# Designing a nanobody against a SnoaL-like protein

The target is a SnoaL-like domain-containing protein from Pseudomonadota.

Target sequence: MSNQIEHQRISALLDREEIRILRQHYSELLDGNNAERMDEVFTEDAEVVVTVGSMKGIAAIKQSLADAYQQFDTQQRAHFPFVHAITNHNIIITGENSATGSCYLLDLVTDRPSAQHPFLLVGRYQDEYARVNGEWRIAKTALDVVWPHAESDK

Starting nanobody, numbered sequentially along the chain: QVQLVESGGGSVQAGGSLRLSCAASGRTISNKAMAWFRQAPGKERENVAVISNDGDSAYYAESVKGRFTISRDNAKNTVYLQMNSLKPEDTAVYYCAALVSWETNYYAPEGYGYWGQGTQVTVSS

Computed backbone of the complex, before any changes:
Amino acid sequence: MSNQIEHQRISALLDREEIRILRQHYSELLDGNNAERMDEVFTEDAEVVVTVGSMKGIAAIKQSLADAYQQFDTQQRAHFPFVHAITNHNIIITGENSATGSCYLLDLVTDRPSAQHPFLLVGRYQDEYARVNGEWRIAKTALDVVWPHAESDK
Amino acid sequence: QVQLVESGGGSVQAGGSLRLSCAASGRTISNKAMAWFRQAPGKERENVAVISNDGDSAYYAESVKGRFTISRDNAKNTVYLQMNSLKPEDTAVYYCAALVSWETNYYAPEGYGYWGQGTQVTVSS
Repeated sequence: MSNQIEHQRISALLDREEIRILRQHYSELLDGNNAERMDEVFTEDAEVVVTVGSMKGIAAIKQSLADAYQQFDTQQRAHFPFVHAITNHNIIITGENSATGSCYLLDLVTDRPSAQHPFLLVGRYQDEYARVNGEWRIAKTALDVVWPHAESDK
Repeated sequence: QVQLVESGGGSVQAGGSLRLSCAASGRTISNKAMAWFRQAPGKERENVAVISNDGDSAYYAESVKGRFTISRDNAKNTVYLQMNSLKPEDTAVYYCAALVSWETNYYAPEGYGYWGQGTQVTVSS
């Protein structure tokens, strides 16, 4: 009994660490202009939900990120001019191949003058994770924008 | 590649109505959130309204809420802005824009990658 409980706790710890690394990998790929590699992060039928709609499927996700890169890289640099830092990543294992989690997003703009603050937004991801072929992936993510609000900018 | 062309602008007396259209070409806009912005002389470009990619949700600036209605017809690749009870302070160039980034402030222009040339709306007192 205690030996099986210890194995389950160790497996959950390893799973949480892998999911934490997965979320960091998303940010590294995004900040590195690697939208084409997002199948390393998302399931094939993953869903992204935001205030203004949703996208479903890895092809739509990759295309949307590629479009955003073209828009935000005003100097056509080799890297996206953002740092997508995550923090407070809470993860709950919900089954052998399923988990949920949340984390804050600090979206920092790296091409602003140093006299201006670097924040584009503060957000919170709400995630569903799935293990597919032995690998954790994001099956669903929803972004809630914590700051700024439309009214706060007026 | 998306090209956006606004139409329907013009001059109108206070209390009147206008309907703006934004026709997209090159690619469908059915997978993109769309917005109207306006810029009055000497002022910054400001959000007027945002509509979700499926048309089920719409958001409005407080100054136009209850008077303006954003809508879309994805089969025609077109977005509309119905403007009622117009006031002189609604005088501006109105721009249609398509969102390209989901991790942004949807009410600010930075997340919008495609813009029309604008259409003038003038409201006389």

All structures and binding outcomes here are computed, not measured.

## Round 1: Positions 110 and 114

We begin in the nanobody's CDR3 loop with Glu110→Ser + Tyr114→Phe, which is predicted to be tolerated, with essentially no change. Glu110 only grazes target Phe72, and serine brushes Phe72 and Leu120. Position 114 gives up a faint contact with target Asp67. Little is gained or lost, and the starting design remains our template, the best design so far.

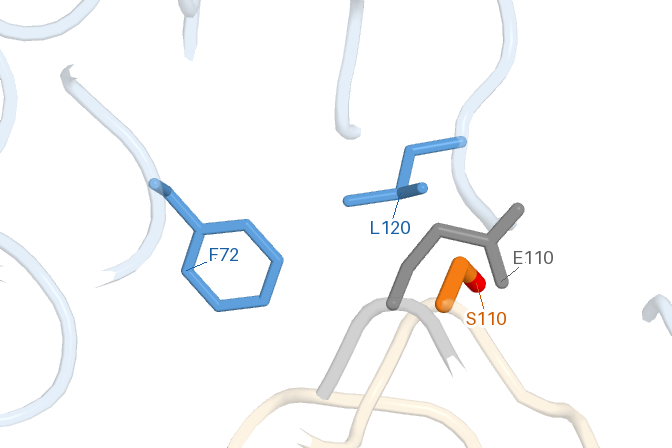
Glu110→Ser beside target Phe72 and Leu120, with the old side chain gray, the new one orange and target residues blue. Dashes in these pictures mark polar contacts in a single prediction; the text counts only contacts that most of the models share.

## Round 2: Positions 101 and 103

Ser101→Trp + Glu103→Gly, also in CDR3, is expected to hurt. In the template, Ser101 rests against target Phe72, while Glu103 hydrogen-bonds to target Tyr26, His84 and Tyr125. The mutant cannot be placed reliably. Glycine cannot make those side-chain bonds and tryptophan may be too bulky, but we cannot separate the two effects.

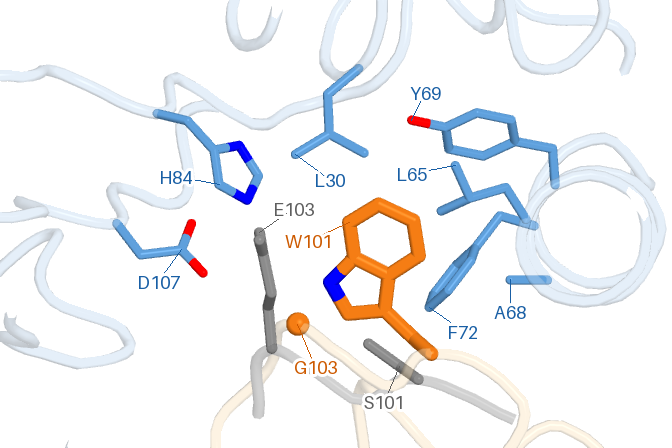
Ser101→Trp and Glu103→Gly, with target residues including Phe72, His84 and Asp107.

## Round 3: Positions 32 and 108

Lys32→Tyr + Ala108→Arg is predicted to stabilize the complex. In CDR1, position 32 trades its salt bridge with target Asp67 for a hydrogen bond. In CDR3, Ala108 has no steady partner, whereas the long, positive arginine forms a salt bridge with target Asp153. Nearby, binder Asn105 and Tyr107 gain hydrogen bonds to the target backbone. Either mutation could be responsible, and both join the template.

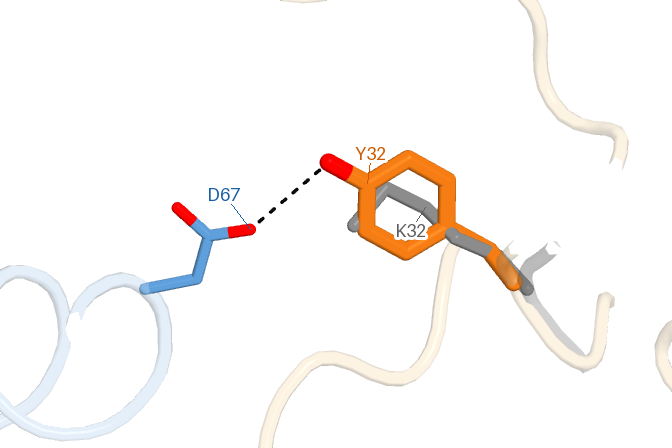
Lys32→Tyr beside target Asp67.

## Round 4: Position 33

Next comes Ala33→Trp in CDR1, predicted to be severely damaging. The alanine's methyl group sits against Val52 in a target loop, and with tryptophan no dependable binding arrangement emerges. The likely problem is a lack of room.

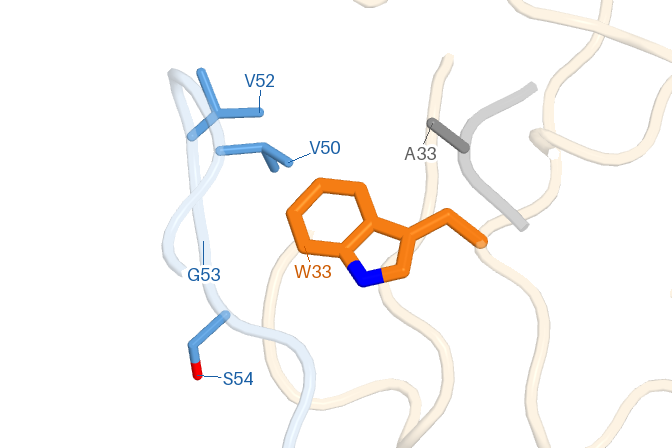
Ala33→Trp beside the target stretch from Val50 to Ser54.

## Round 5: Positions 27 and 33

Staying in CDR1, Arg27→Phe + Ala33→Leu is expected to hurt badly. Again the binder's placement becomes uncertain. Phenylalanine cannot replace Arg27's salt bridge to target Asp67, and leucine may crowd target Val52. Crowding would fit round 4, though either mutation could contribute.

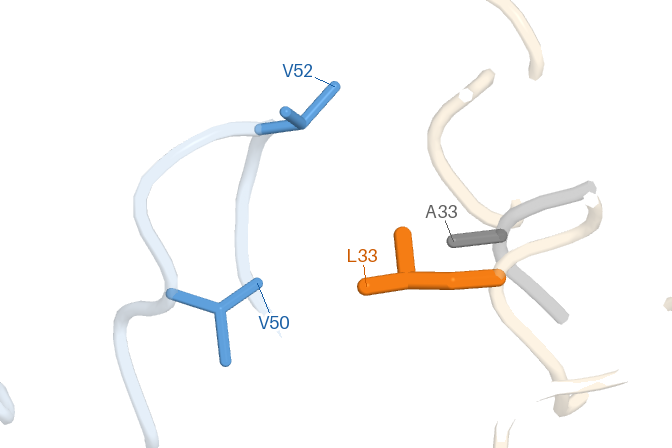
Ala33→Leu beside target Val50 and Val52.

## Round 6: Positions 32 and 110

Tyr32→Trp + Glu110→Val is predicted to be advantageous. Valine keeps the backbone hydrogen bond from position 110 to target Gln71 and adds packing on Phe72, a surface that plausibly suits a nonpolar side chain. Tryptophan only skims target Asp67 in this model, where tyrosine made a hydrogen bond, and binder Tyr112 loses its backbone bond to Gln71. We cannot divide the credit from this pair, and both mutations carry forward.

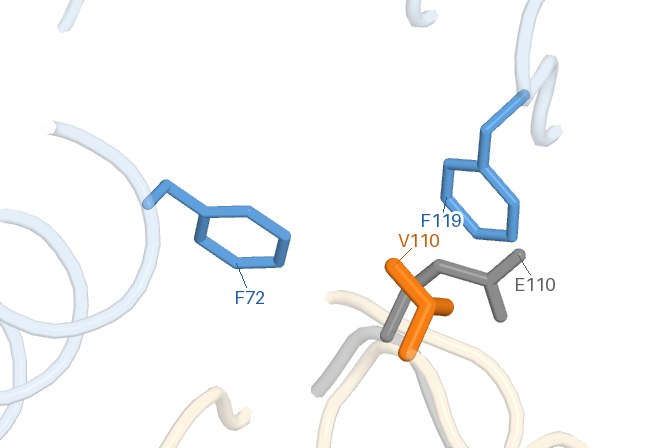
Glu110→Val with target Phe72 and Phe119.

## Round 7: Position 99

At the start of CDR3, Leu99→Trp is expected to help. Leucine hardly reaches target Val52, while the broad indole ring packs against both target Val50 and Val52. Covering these nonpolar side chains apparently outweighs the contacts that binder Tyr59 and Tyr106 lose with target Thr51. Trp99 enters the template.

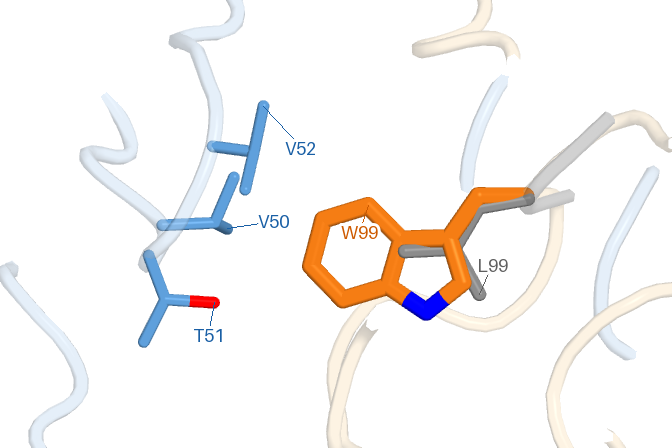
Leu99→Trp beside target Val50, Thr51 and Val52.

## Round 8: Positions 32 and 106

Trp32→Tyr + Tyr106→Arg is predicted to destabilize the complex greatly. In the current template, Trp32 both packs against and hydrogen-bonds to target Asp67, and Tyr106 of CDR3 lies on target Val52. The mutant has no convincing placement, so we cannot say which contact gives way.

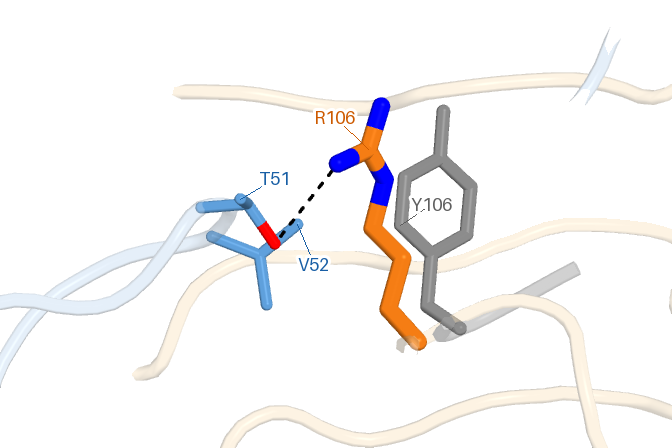
Tyr106→Arg near target Thr51 and Val52.

## Round 9: Positions 99 and 106

Now take Trp99→Phe + Tyr106→Arg, which is expected to hurt substantially. Phenylalanine still meets target Val52 but misses Val50. Arginine also touches Val52, yet Ser52 and Tyr59 in the binder's CDR2 lose hold of it. Together, the mutations seem to loosen the cluster around that valine.

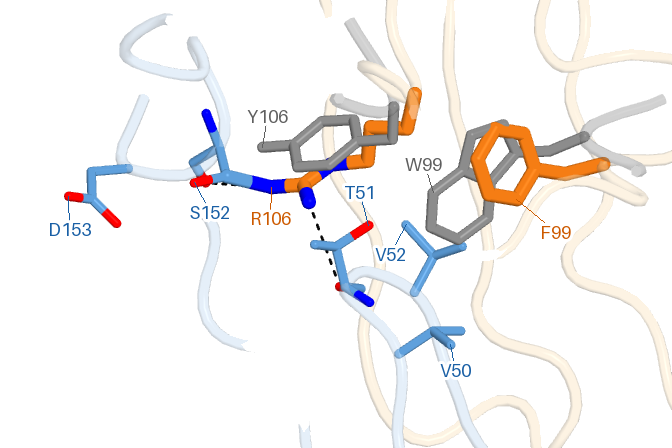
Trp99→Phe and Tyr106→Arg, with target residues including Val50, Thr51 and Val52.

## Round 10: Positions 99 and 101

For Trp99→Phe + Ser101→Lys, the effect is predicted to be damaging. Lysine packs on target Phe72, Phe82 and Leu120, hydrogen-bonds to His84 and forms a salt bridge with Asp107. That sounds attractive, but positions 101 and 110 lose their hydrogen bonds to target Gln71, and Phe99 again misses target Val50. New contacts need not add up to a better design.

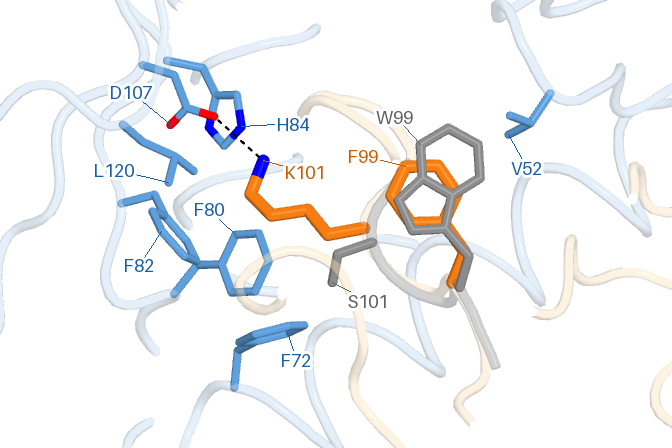
Trp99→Phe and Ser101→Lys, with target residues including Val52, Phe72, His84 and Asp107.

## Round 11: Positions 101 and 106

Ser101→Lys + Tyr106→Arg is predicted to destabilize the complex sharply. Lysine again gains the salt bridge to target Asp107 and gives up the bond to Gln71, while arginine stays against target Val52. Binder Tyr107 loses contacts with target His149, Ala150 and Asp153. Partly burying new charges may be costly, though neither mutation is isolated here.

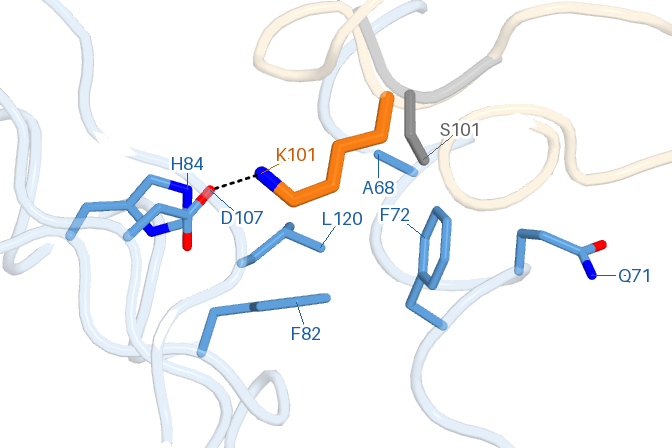
Ser101→Lys among target residues including Gln71, Phe72, His84 and Asp107.

## Round 12: Position 99

On its own, Trp99→Phe is expected to hurt. The smaller ring keeps target Val52 and loses Val50, and binder Tyr59's renewed contact with target Thr51 does not compensate. With leucine also falling short, the inference is that this position needs enough reach to span both valines. This mutation alone could account for round 10.

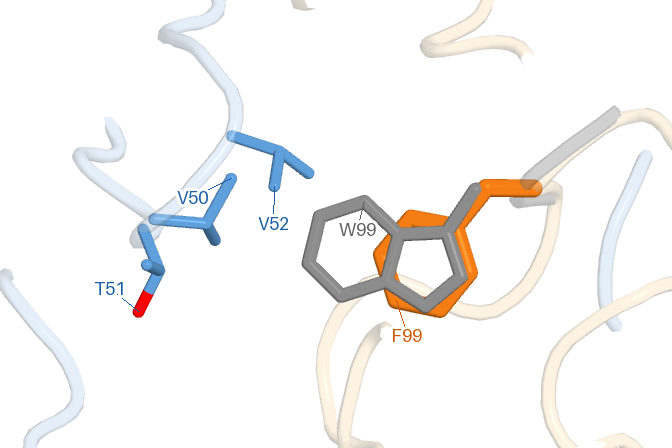
Trp99→Phe beside target Val50, Thr51 and Val52.

## Round 13: Position 111

Gly111→Arg in CDR3 is predicted to be highly damaging. Glycine only brushes target Gln71, whereas arginine packs on target Leu120 and hydrogen-bonds to its backbone. However, binder Val110 loses Leu120, and both Val110 and Ser101 lose their bonds to Gln71. The long side chain probably displaces its neighbors, or the loop may need glycine's flexibility.

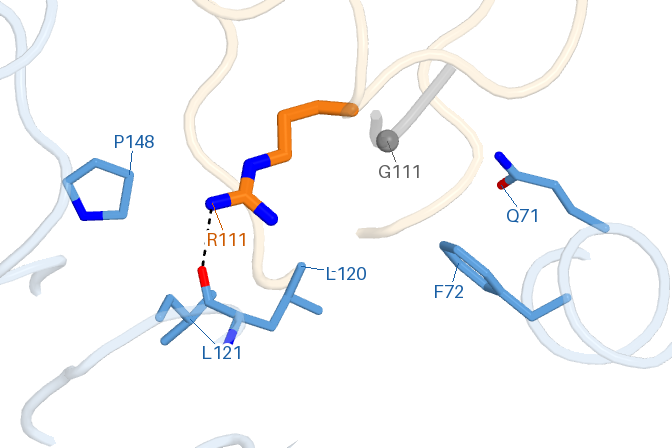
Gly111→Arg with target residues including Gln71, Leu120 and Leu121.

## Round 14: Position 105

With Asn105→Leu in CDR3, the mutation is expected to hurt considerably. Asparagine packs on target Pro148 and hydrogen-bonds to its backbone. Leucine keeps the packing and adds target Leu121, but has no polar group to make that bond. Binder Trp102 and Tyr107 also shift their contacts, suggesting that the asparagine helps position the loop.

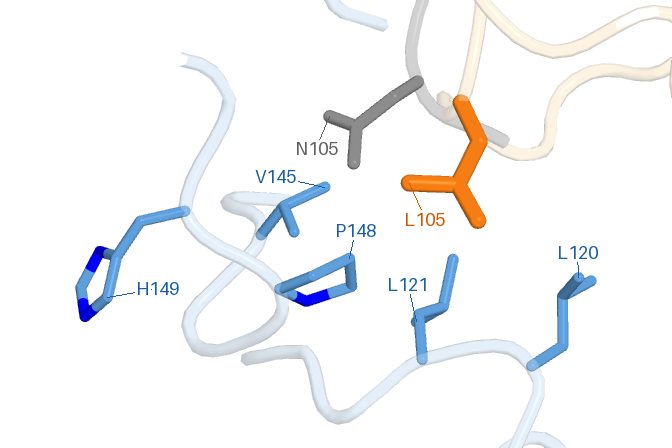
Asn105→Leu with target residues including Leu121, Val145 and Pro148.

## Round 15: Position 106

Tyr106→Arg alone is predicted to destabilize the complex strongly. Here arginine hydrogen-bonds to the backbone of target Thr51 instead of packing on Val52, and binder Val50, Ser52 and Tyr59 lose that valine too. A flat ring seems to support this cluster better than a flexible, charged chain. This mutation could be enough to explain rounds 8, 9 and 11.

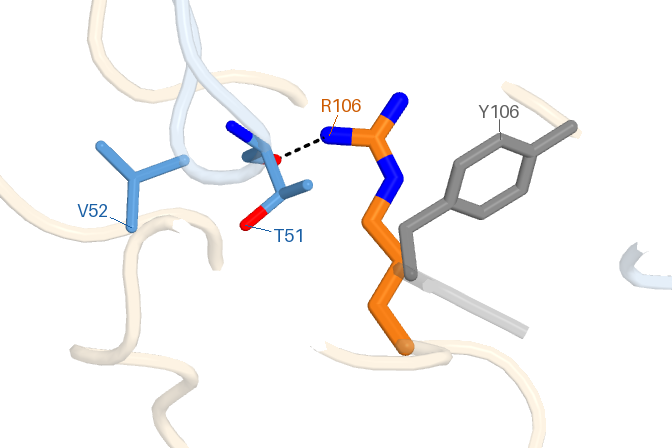
Tyr106→Arg beside target Thr51 and Val52.

## Round 16: Positions 32 and 105

Trp32→Tyr + Asn105→Ile is predicted to be very damaging. Tyrosine retains only a glancing contact with target Asp67. Isoleucine packs on target Leu121, Val145 and Pro148 but, like leucine, forfeits the hydrogen bond to the backbone. This fits a need for polarity at position 105, although the change at 32 may share the blame.

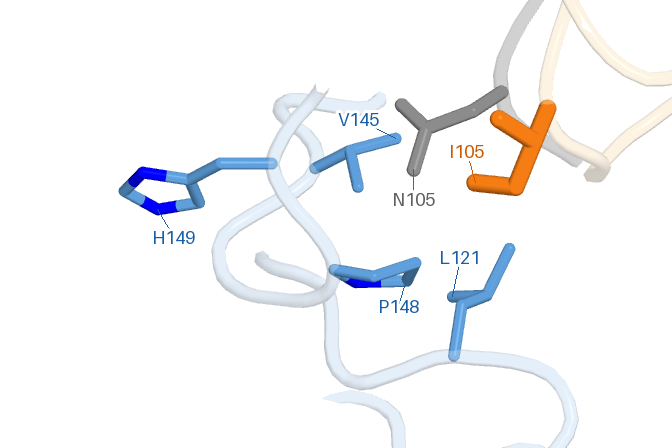
Asn105→Ile with target Leu121, Val145, Pro148 and His149.

## Round 17: Position 32

By itself, Trp32→Tyr is expected to hurt a great deal. Tyrosine keeps both the hydrogen bond and the packing with target Asp67, while binder Ser101 loses its bond to target Gln71. These contacts do not explain so large a drop. The result does suggest that tryptophan contributed in round 6.

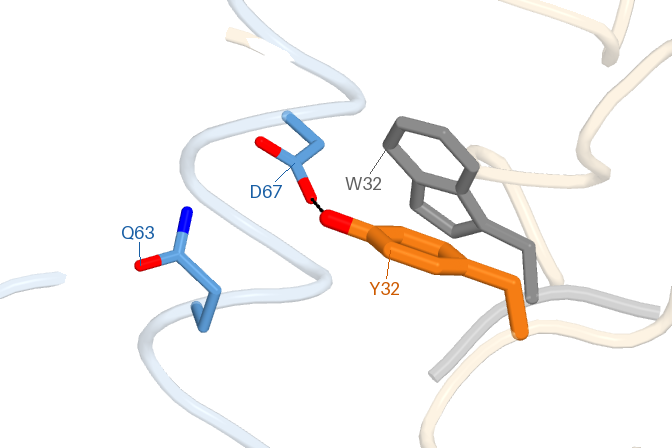
Trp32→Tyr beside target Gln63 and Asp67.

## What this target wants from a binder

The best design is the template from round 7, carrying Lys32→Trp + Leu99→Trp + Ala108→Arg + Glu110→Val. It is predicted to be far better than the start, with moderate confidence in its modelled interface.

Final nanobody: QVQLVESGGGSVQAGGSLRLSCAASGRTISNWAMAWFRQAPGKERENVAVISNDGDSAYYAESVKGRFTISRDNAKNTVYLQMNSLKPEDTAVYYCAAWVSWETNYYRPVGYGYWGQGTQVTVSS

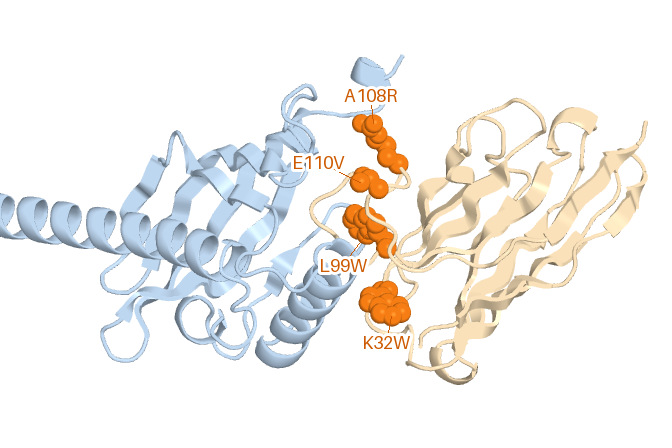
The final complex, with the target pale blue, the binder pale orange and side chains that differ from the start as orange spheres.

The predictions favor close packing around target Val50 and Val52, with a large tryptophan at binder position 99, an aromatic tyrosine at 106 and a small alanine at 33. Against target Asp67, they favor tryptophan at 32, alongside the salt bridge from Arg27.

CDR3 carries much of the rest. Trp102, never varied, lies among target Val48, Val50, Met55, Leu65 and Leu143, while Glu103 hydrogen-bonds to Tyr26, His84 and Tyr125. Binder Ser101 and the backbone of Val110 hold target Gln71, and polar Asn105 and Tyr107 engage the backbone from Pro148 to Ala150. Arg108 and Val110 arrived in paired mutations, so their individual value is uncertain, and Arg108 ends up against target Pro148 without its earlier salt bridge.

The predictions argue against bulk at 33, smaller rings at 32 or 99, arginine at 106 or 111, and purely nonpolar side chains at 105. Above all, they favor adding contacts in ways that preserve the main packing and hydrogen bonds already in place.